Client: The target is an integrase, possibly just one domain of it: MSAPSFSPAMLQLFLYARCVAAHARTPRLKFQTAAEREKTRLRKLACVTVNQMHSAWMGRLPTPEPRARLWAVLGHFPSDFGVVLTHGGQEHG

The starting binder is a nanobody: QVQLQESGGGLVQAGGSLRLSCAASGYTSSIIVTGWYRQAPGKEREFVAAIASSGSARYADSVKGRFTISRDNAKNTVYLQMNSLKPEDTAVYYCAAVRLRRRLTVYWGQGTQVTVSS

Backbone model:
Amino acid sequence: MSAPSFSPAMLQLFLYARCVAAHARTPRLKFQTAAEREKTRLRKLACVTVNQMHSAWMGRLPTPEPRARLWAVLGHFPSDFGVVLTHGGQEHG
Amino acid sequence: QVQLQESGGGLVQAGGSLRLSCAASGYTSSIIVTGWYRQAPGKEREFVAAIASSGSARYADSVKGRFTISRDNAKNTVYLQMNSLKPEDTAVYYCAAVRLRRRLTVYWGQGTQVTVSS
Repeated sequence: MSAPSFSPAMLQLFLYARCVAAHARTPRLKFQTAAEREKTRLRKLACVTVNQMHSAWMGRLPTPEPRARLWAVLGHFPSDFGVVLTHGGQEHG
Repeated sequence: QVQLQESGGGLVQAGGSLRLSCAASGYTSSIIVTGWYRQAPGKEREFVAAIASSGSARYADSVKGRFTISRDNAKNTVYLQMNSLKPEDTAVYYCAAVRLRRRLTVYWGQGTQVTVSS
């Protein structure tokens, strides 16, 4: 199986998943509120513009450098979270 | 480990409908997001729709109003209802699931072909 590693679609999937995870830690907030807080946090860490973050959220960030910065920030998510690309049946410790 | 099996693809005339299914098996209790992505020949894989474990759903602008994502938790299956299909929707459709334990892990299905004839 080939998995896209740095594609805009994959970045969107991970951004969305991070917002879902953030909301799970703050269940009293509505999802949109928790998602906006997490997107703002990630945007500032990655030093990307509001428009670049919006493009990433839509799966359409064409510019390689801000895309790479967002990927780097997603790979450094604190605690038990990490960014791992796997194929079915394979585990990486 | 999570296995995803897509089904429901096929050939349909423009204006028609299809329903795709993504059945998950294995360690499914920690899946937090399931989504559909598609890839046309010569293009990058693009987002179509996703649904969170909470039931919240997102759609690409190009499919809003025509496609609906839903989940049957008892069957561990996510559906994509595709109405008013256009030739531009022709692609291989992939199911993706994100599992959260210590890390986010992404699993992909093998894809199902959707072909919309004009």

How does it sit?

Consultant: Structures and outcomes here are all computed, not measured. Numbering runs sequentially along each chain, not by an antibody scheme. The nanobody lies along a target helix, with CDR1 against A17 and V20, CDR2 around Y16, and CDR3 over M10, L13, F14 and A17. The binder's framework contributes too: its Y37, F47 and W108 meet the helix's first turns.

Client: Take A52->W + T105->I + V106->Y. Binder A52 hydrogen-bonds through its backbone to target Y16 and touches V20, T105 grazes target V84, and V106 rests on target M10, L13 and F14. Is predicted binding better or worse?

Consultant: Far worse, so the starting design stays. No reliable pose emerges. Two new aromatic rings may crowd the helix, but no single substitution can be blamed.

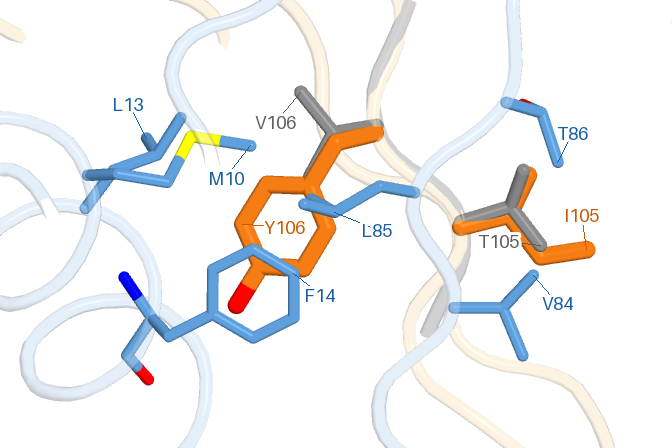
V106->Y and T105->I laid onto the earlier pose near target M10, L13, F14 and V84, with old side chains gray, new ones orange and target residues blue. Throughout, dashed lines are the polar contacts of just the one model drawn; a bond that most other predictions lack is treated as absent in the text.

Client: Which way does R58->F + A96->K + V98->L shift predicted affinity? Binder R58 lies against target Y16 and W57, hydrogen-bonding to the latter's backbone. A96 skims target L13, and V98 contacts L13 and A17.

Consultant: Sharply downward, and the placement is uncertain. Phenylalanine cannot make that hydrogen bond, and lysine brings charge near a hydrophobic patch; either might contribute.

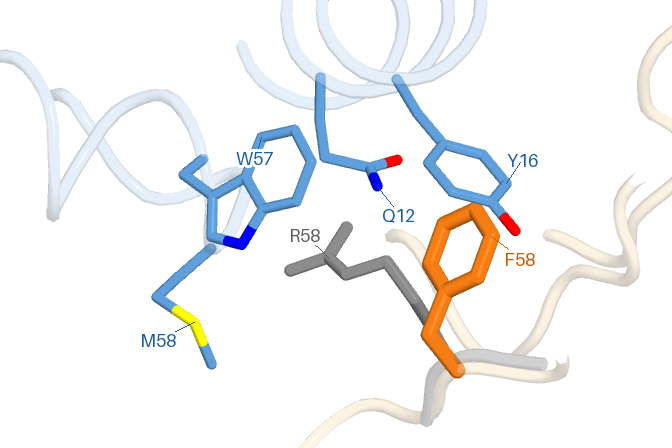
R58->F laid onto the earlier pose, near target Y16 and W57.

Client: Does V106->A alone, trimming the CDR3 side chain on target M10, L13 and F14, leave less predicted affinity?

Consultant: No, it holds more, and becomes the best design so far. Alanine touches only F14, but binder Y37, R103 and L104 gain hydrogen bonds to target L13, G75 and H76, respectively. A smaller residue probably lets its neighbors settle closer.

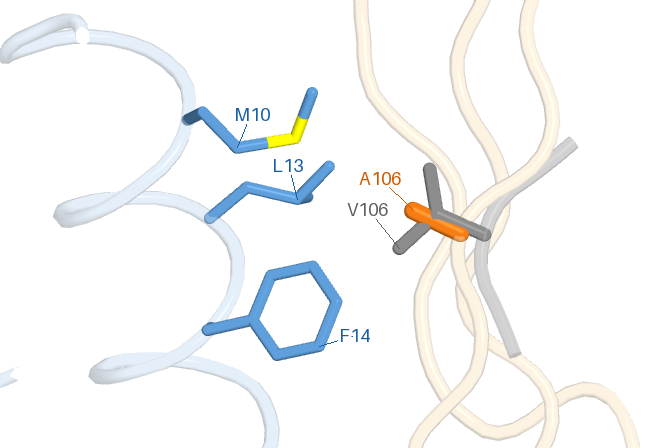
V106->A beside target M10, L13 and F14.

Client: That alanine touches target F14. Does A106->F bring stronger predicted binding?

Consultant: No, it weakens. The ring reaches target M10, L13 and F14, and the backbone bonds to V84, but the pose shifts and the bonds to G75 and H76 disappear. Added contact apparently cannot make up for displacing the loop. Alanine stays.

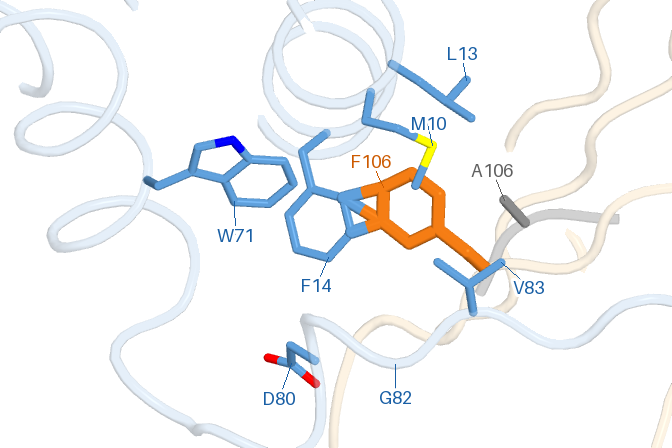
A106->F near target M10, L13 and F14.

Client: Binder T105 only brushes target F14. How would T105->I change the modelled interaction?

Consultant: It likely wouldn't, so threonine remains. Isoleucine brushes target F14 and V84, seemingly too lightly for its hydrophobicity to matter.

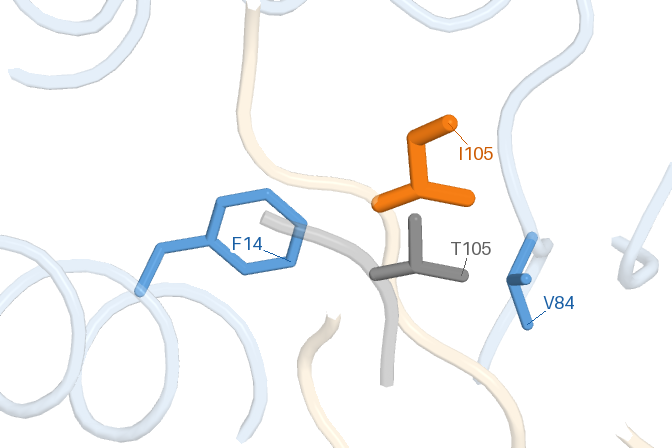
T105->I near target F14 and V84.

Client: Is R58->K + V98->I + R102->G predicted to bind better or worse? Binder R58 engages target Y16 and W57, V98 meets L13 and A17, and R102 has no lasting contact.

Consultant: Neither; about the same, and none is kept. Lysine still lies against Y16 and W57 but lacks the hydrogen bond, isoleucine adds target F14, and glycine stays clear. Gains and losses in the shifted pose may cancel.

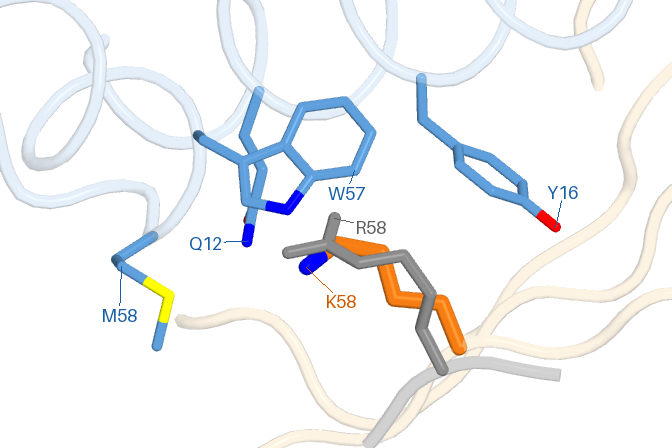
R58->K beside target Y16 and W57.

Client: Where does V98->I by itself move predicted affinity? The valine sits on target L13 and A17.

Consultant: Likely nowhere, so valine stays. The extra carbon reaches target F14, while binder R103 loses its bond to G75 and L104 leaves target R18. It looks like an even trade.

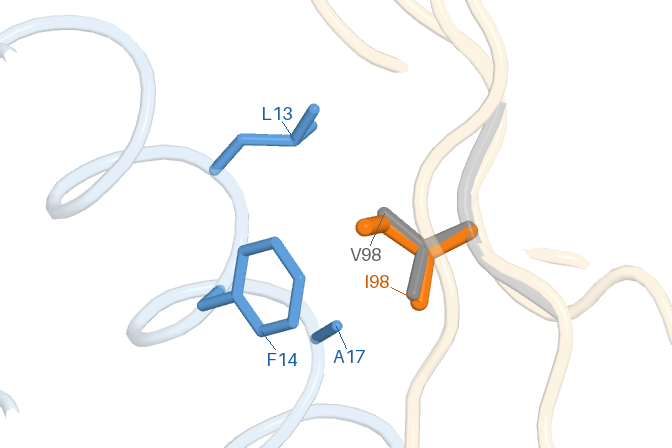
V98->I against target L13, F14 and A17.

Client: In CDR1, I32 covers target A17 and V20. Is I32->W expected to retain less affinity?

Consultant: Yes, far less. Tryptophan moves along the helix to V20, A21 and A24, and binder L104 loses target A17 and R18. The ring probably needs more room than this spot allows, dislodging CDR3 as well.

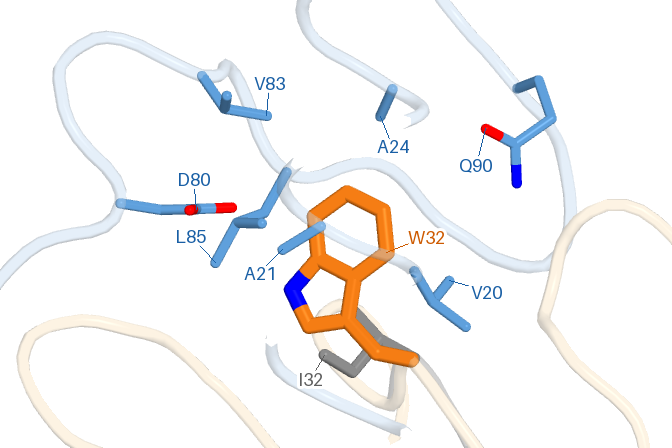
I32->W near target V20, A21 and A24, with the old binder laid onto the new pose.

Client: Does R58->D, replacing the arginine against target Y16 and W57, strengthen predicted binding?

Consultant: No, binding weakens. Aspartate keeps Y16 but loses W57 and the hydrogen bond. It is short and, as an acceptor, poorly suited to a backbone carbonyl, which may explain the loss.

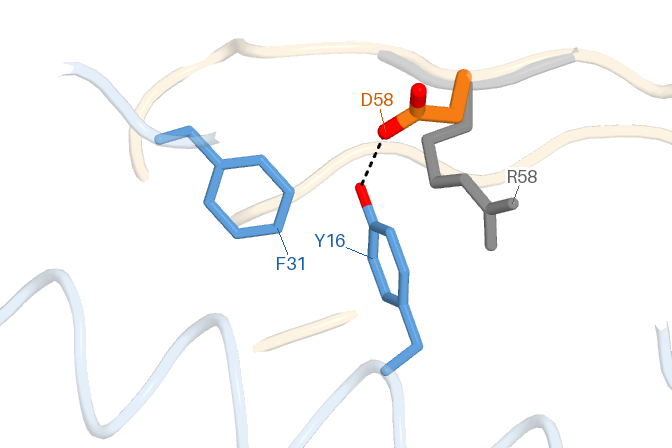
R58->D near target Y16 and F31, with the old binder laid onto the new pose.

Client: What would R58->K + V98->I do to the modelled interaction? The arginine meets target Y16 and W57, the valine L13 and A17.

Consultant: Probably nothing, and the best design so far stands. Here lysine preserves the bond to W57's backbone, and isoleucine again adds target F14. A long, positive side chain appears to serve much as arginine does.

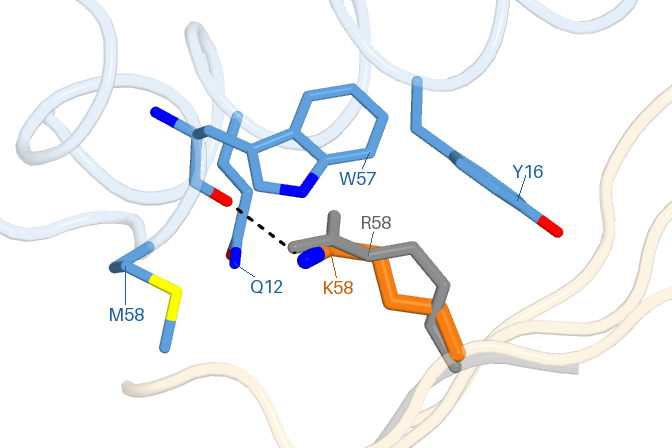
R58->K with target Y16 and W57.

Client: Consider I32->S + R103->Q + L104->M. Binder I32 covers target A17 and V20. R103 bonds to target G75 and forms a salt bridge with D80. L104 contacts target F14, A17 and R18 and bonds to H76. Better or worse, as predicted?

Consultant: Worse. Serine hardly reaches its partners, glutamine has no stable contact, and methionine holds only F14 and A17. Both lost hydrophobic cover and the lost charge pair could be responsible.

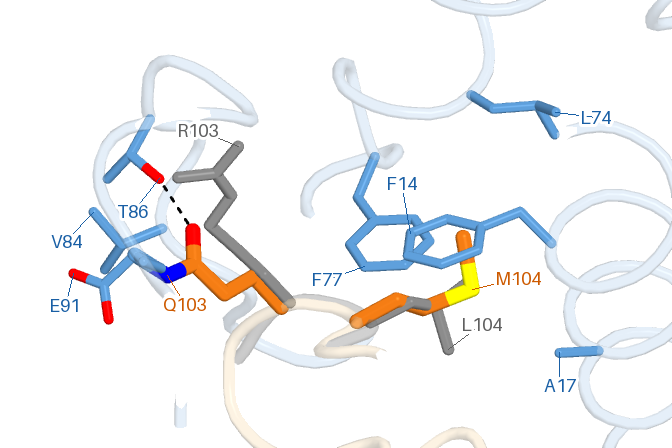
L104->M and R103->Q near target F14 and A17, with the old binder laid onto the new pose.

Client: Predict the affinity shift for R58->H + A96->L + L104->E. Binder R58 meets target Y16 and W57, A96 skims L13, and L104 lies on F14, A17 and R18.

Consultant: Likely steeply downward, with no dependable pose. Burying glutamate against F14 and A17 could be costly, though the other substitutions may share the blame.

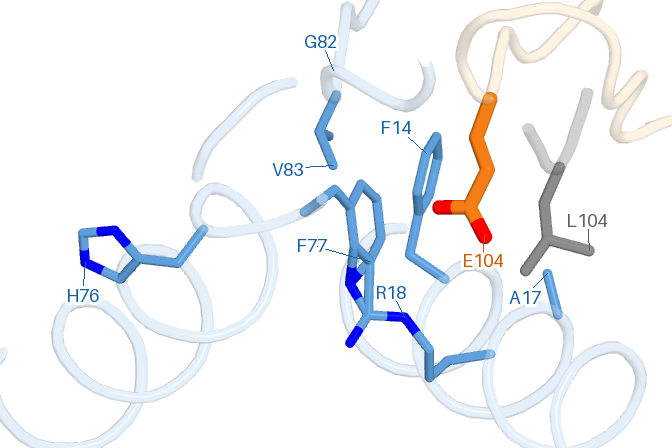
L104->E near target F14, A17 and R18.

Client: Binder L100 just grazes target A21. Does L100->V retain less predicted affinity?

Consultant: No, about the same, and leucine stays. Valine loses that touch, suggesting a peripheral position. The pose shifts and sheds some contacts elsewhere, so contacts alone don't explain the tie.

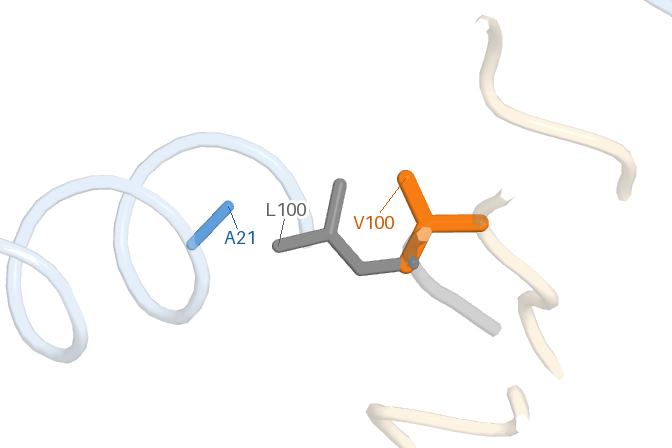
L100->V near target A21.

Client: Does S56->N + R102->G give stronger predicted binding? Binder S56 now only brushes target Y16, and R102 has no regular partner.

Consultant: Yes, and this becomes the best design so far. Asparagine hydrogen-bonds to Y16 through both backbone and side chain, and reaches target F31. Glycine skims target G82, while CDR3 gives up G75 and the D80 salt bridge for V84. The amide plausibly helps secure Y16, but this step doesn't separate the two substitutions.

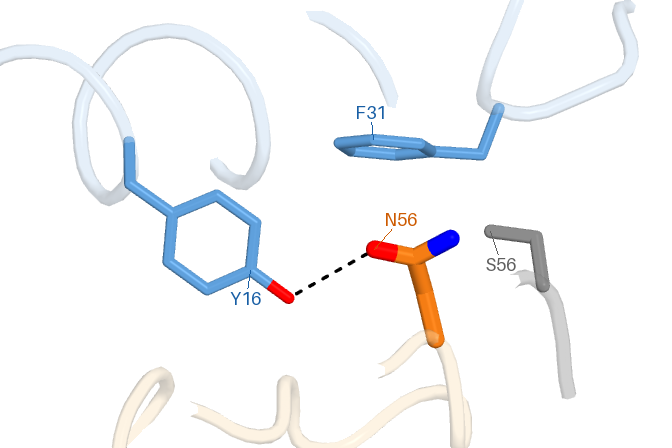
S56->N beside target Y16 and F31.

Client: How would A52->V alter the modelled interaction? The alanine touches target V20, and its backbone bonds to Y16.

Consultant: It would weaken it greatly. Valine contacts both, but that bond goes, as do binder N56's links to Y16 and F31. Even a small branch seems to pry CDR2 away, which also fits the earlier tryptophan result.

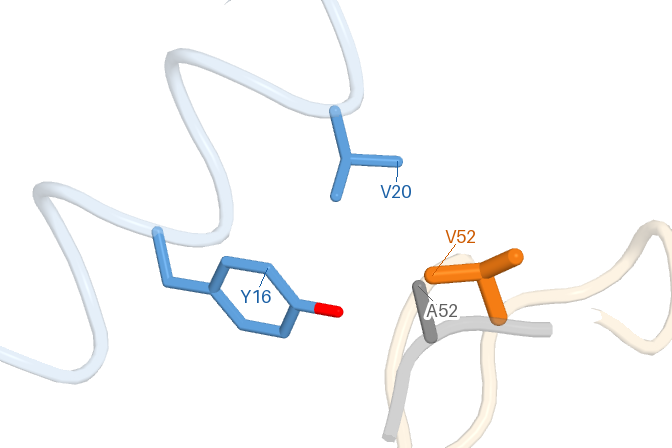
A52->V against target Y16 and V20.

Client: Would I32->T + N56->E be predicted to bind better or worse? Binder I32 covers target A17 and V20, while N56 bonds twice to Y16 and touches F31.

Consultant: Worse. Threonine makes only glancing contact. Glutamate keeps F31 and the backbone bond but loses the side-chain bond. Either loss could account for the decline.

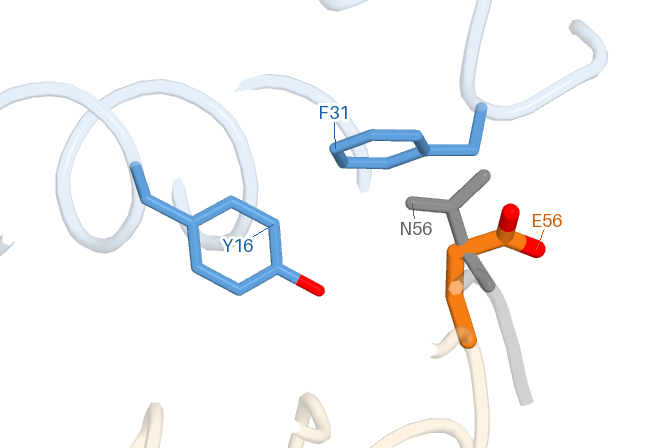
N56->E near target Y16 and F31.

Client: Binder I51 makes slight contact with target Y16. Which way does I51->V move predicted affinity?

Consultant: Likely neither way, so isoleucine stays. Valine's contact is just as slight, suggesting the removed carbon does little at the interface.

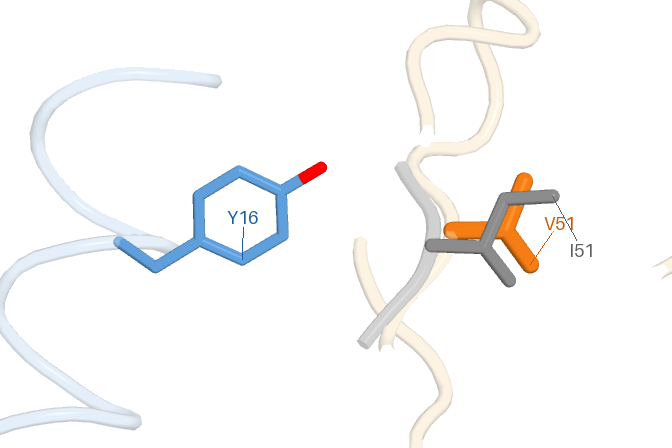
I51->V near target Y16.

Client: Does A57->T + R58->K + V98->I retain less predicted affinity? Binder A57 grazes target Y16, R58 engages target Y16 and W57, and V98 sits on target L13 and A17.

Consultant: No, it holds more, and all three are kept. Threonine still only grazes Y16, lysine preserves arginine's contacts, and isoleucine adds target F14. CDR3 leaves target V84, and binder R103 regains its salt bridge with D80. The lysine and isoleucine pair made no difference earlier, but on another background, so threonine cannot take sole credit.

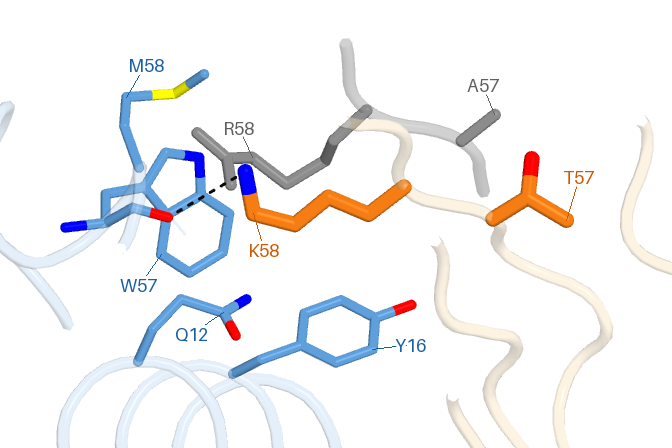
R58->K and A57->T near target Y16 and W57.

Client: Which design comes out best overall?

Consultant: That one, carrying S56->N + A57->T + R58->K + V98->I + R102->G + V106->A. It is predicted to bind far better than the start, with a confidently modelled interface: QVQLQESGGGLVQAGGSLRLSCAASGYTSSIIVTGWYRQAPGKEREFVAAIASSGNTKYADSVKGRFTISRDNAKNTVYLQMNSLKPEDTAVYYCAAIRLRGRLTAYWGQGTQVTVSS

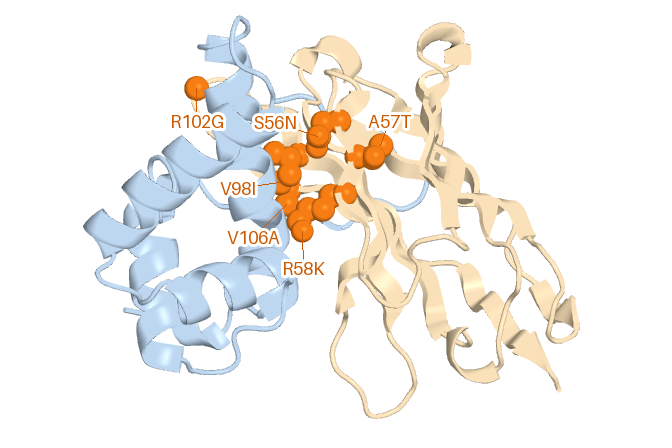
The final complex, target pale blue and binder pale orange, with side chains that differ from the start as orange spheres.

Client: What does this target want from a binder?

Consultant: The predictions favor close-fitting hydrophobic cover of the helix from target M10 to V20. On the binder, that means isoleucine at 32, valine or isoleucine at 98 and leucine at 104, supported by V33 and framework Y37, F47 and W108. They favor alanine at 52 and 106, where added bulk appears to disturb neighboring contacts.

Polar contacts flank that cover. The favored design has asparagine at binder 56 bonding to target Y16, a long positive residue at 58 reaching target W57's backbone, and R103 pairing with target D80. Binder positions 51, 100 and 105 tolerate the modest changes tried.

The predictions argue against tryptophan at binder 32, valine at 52, aspartate at 58 and phenylalanine at 106. Less certainly, since they came only in combinations, they disfavor small polar residues at 32, larger residues at 96, and glutamate at 56 or 104.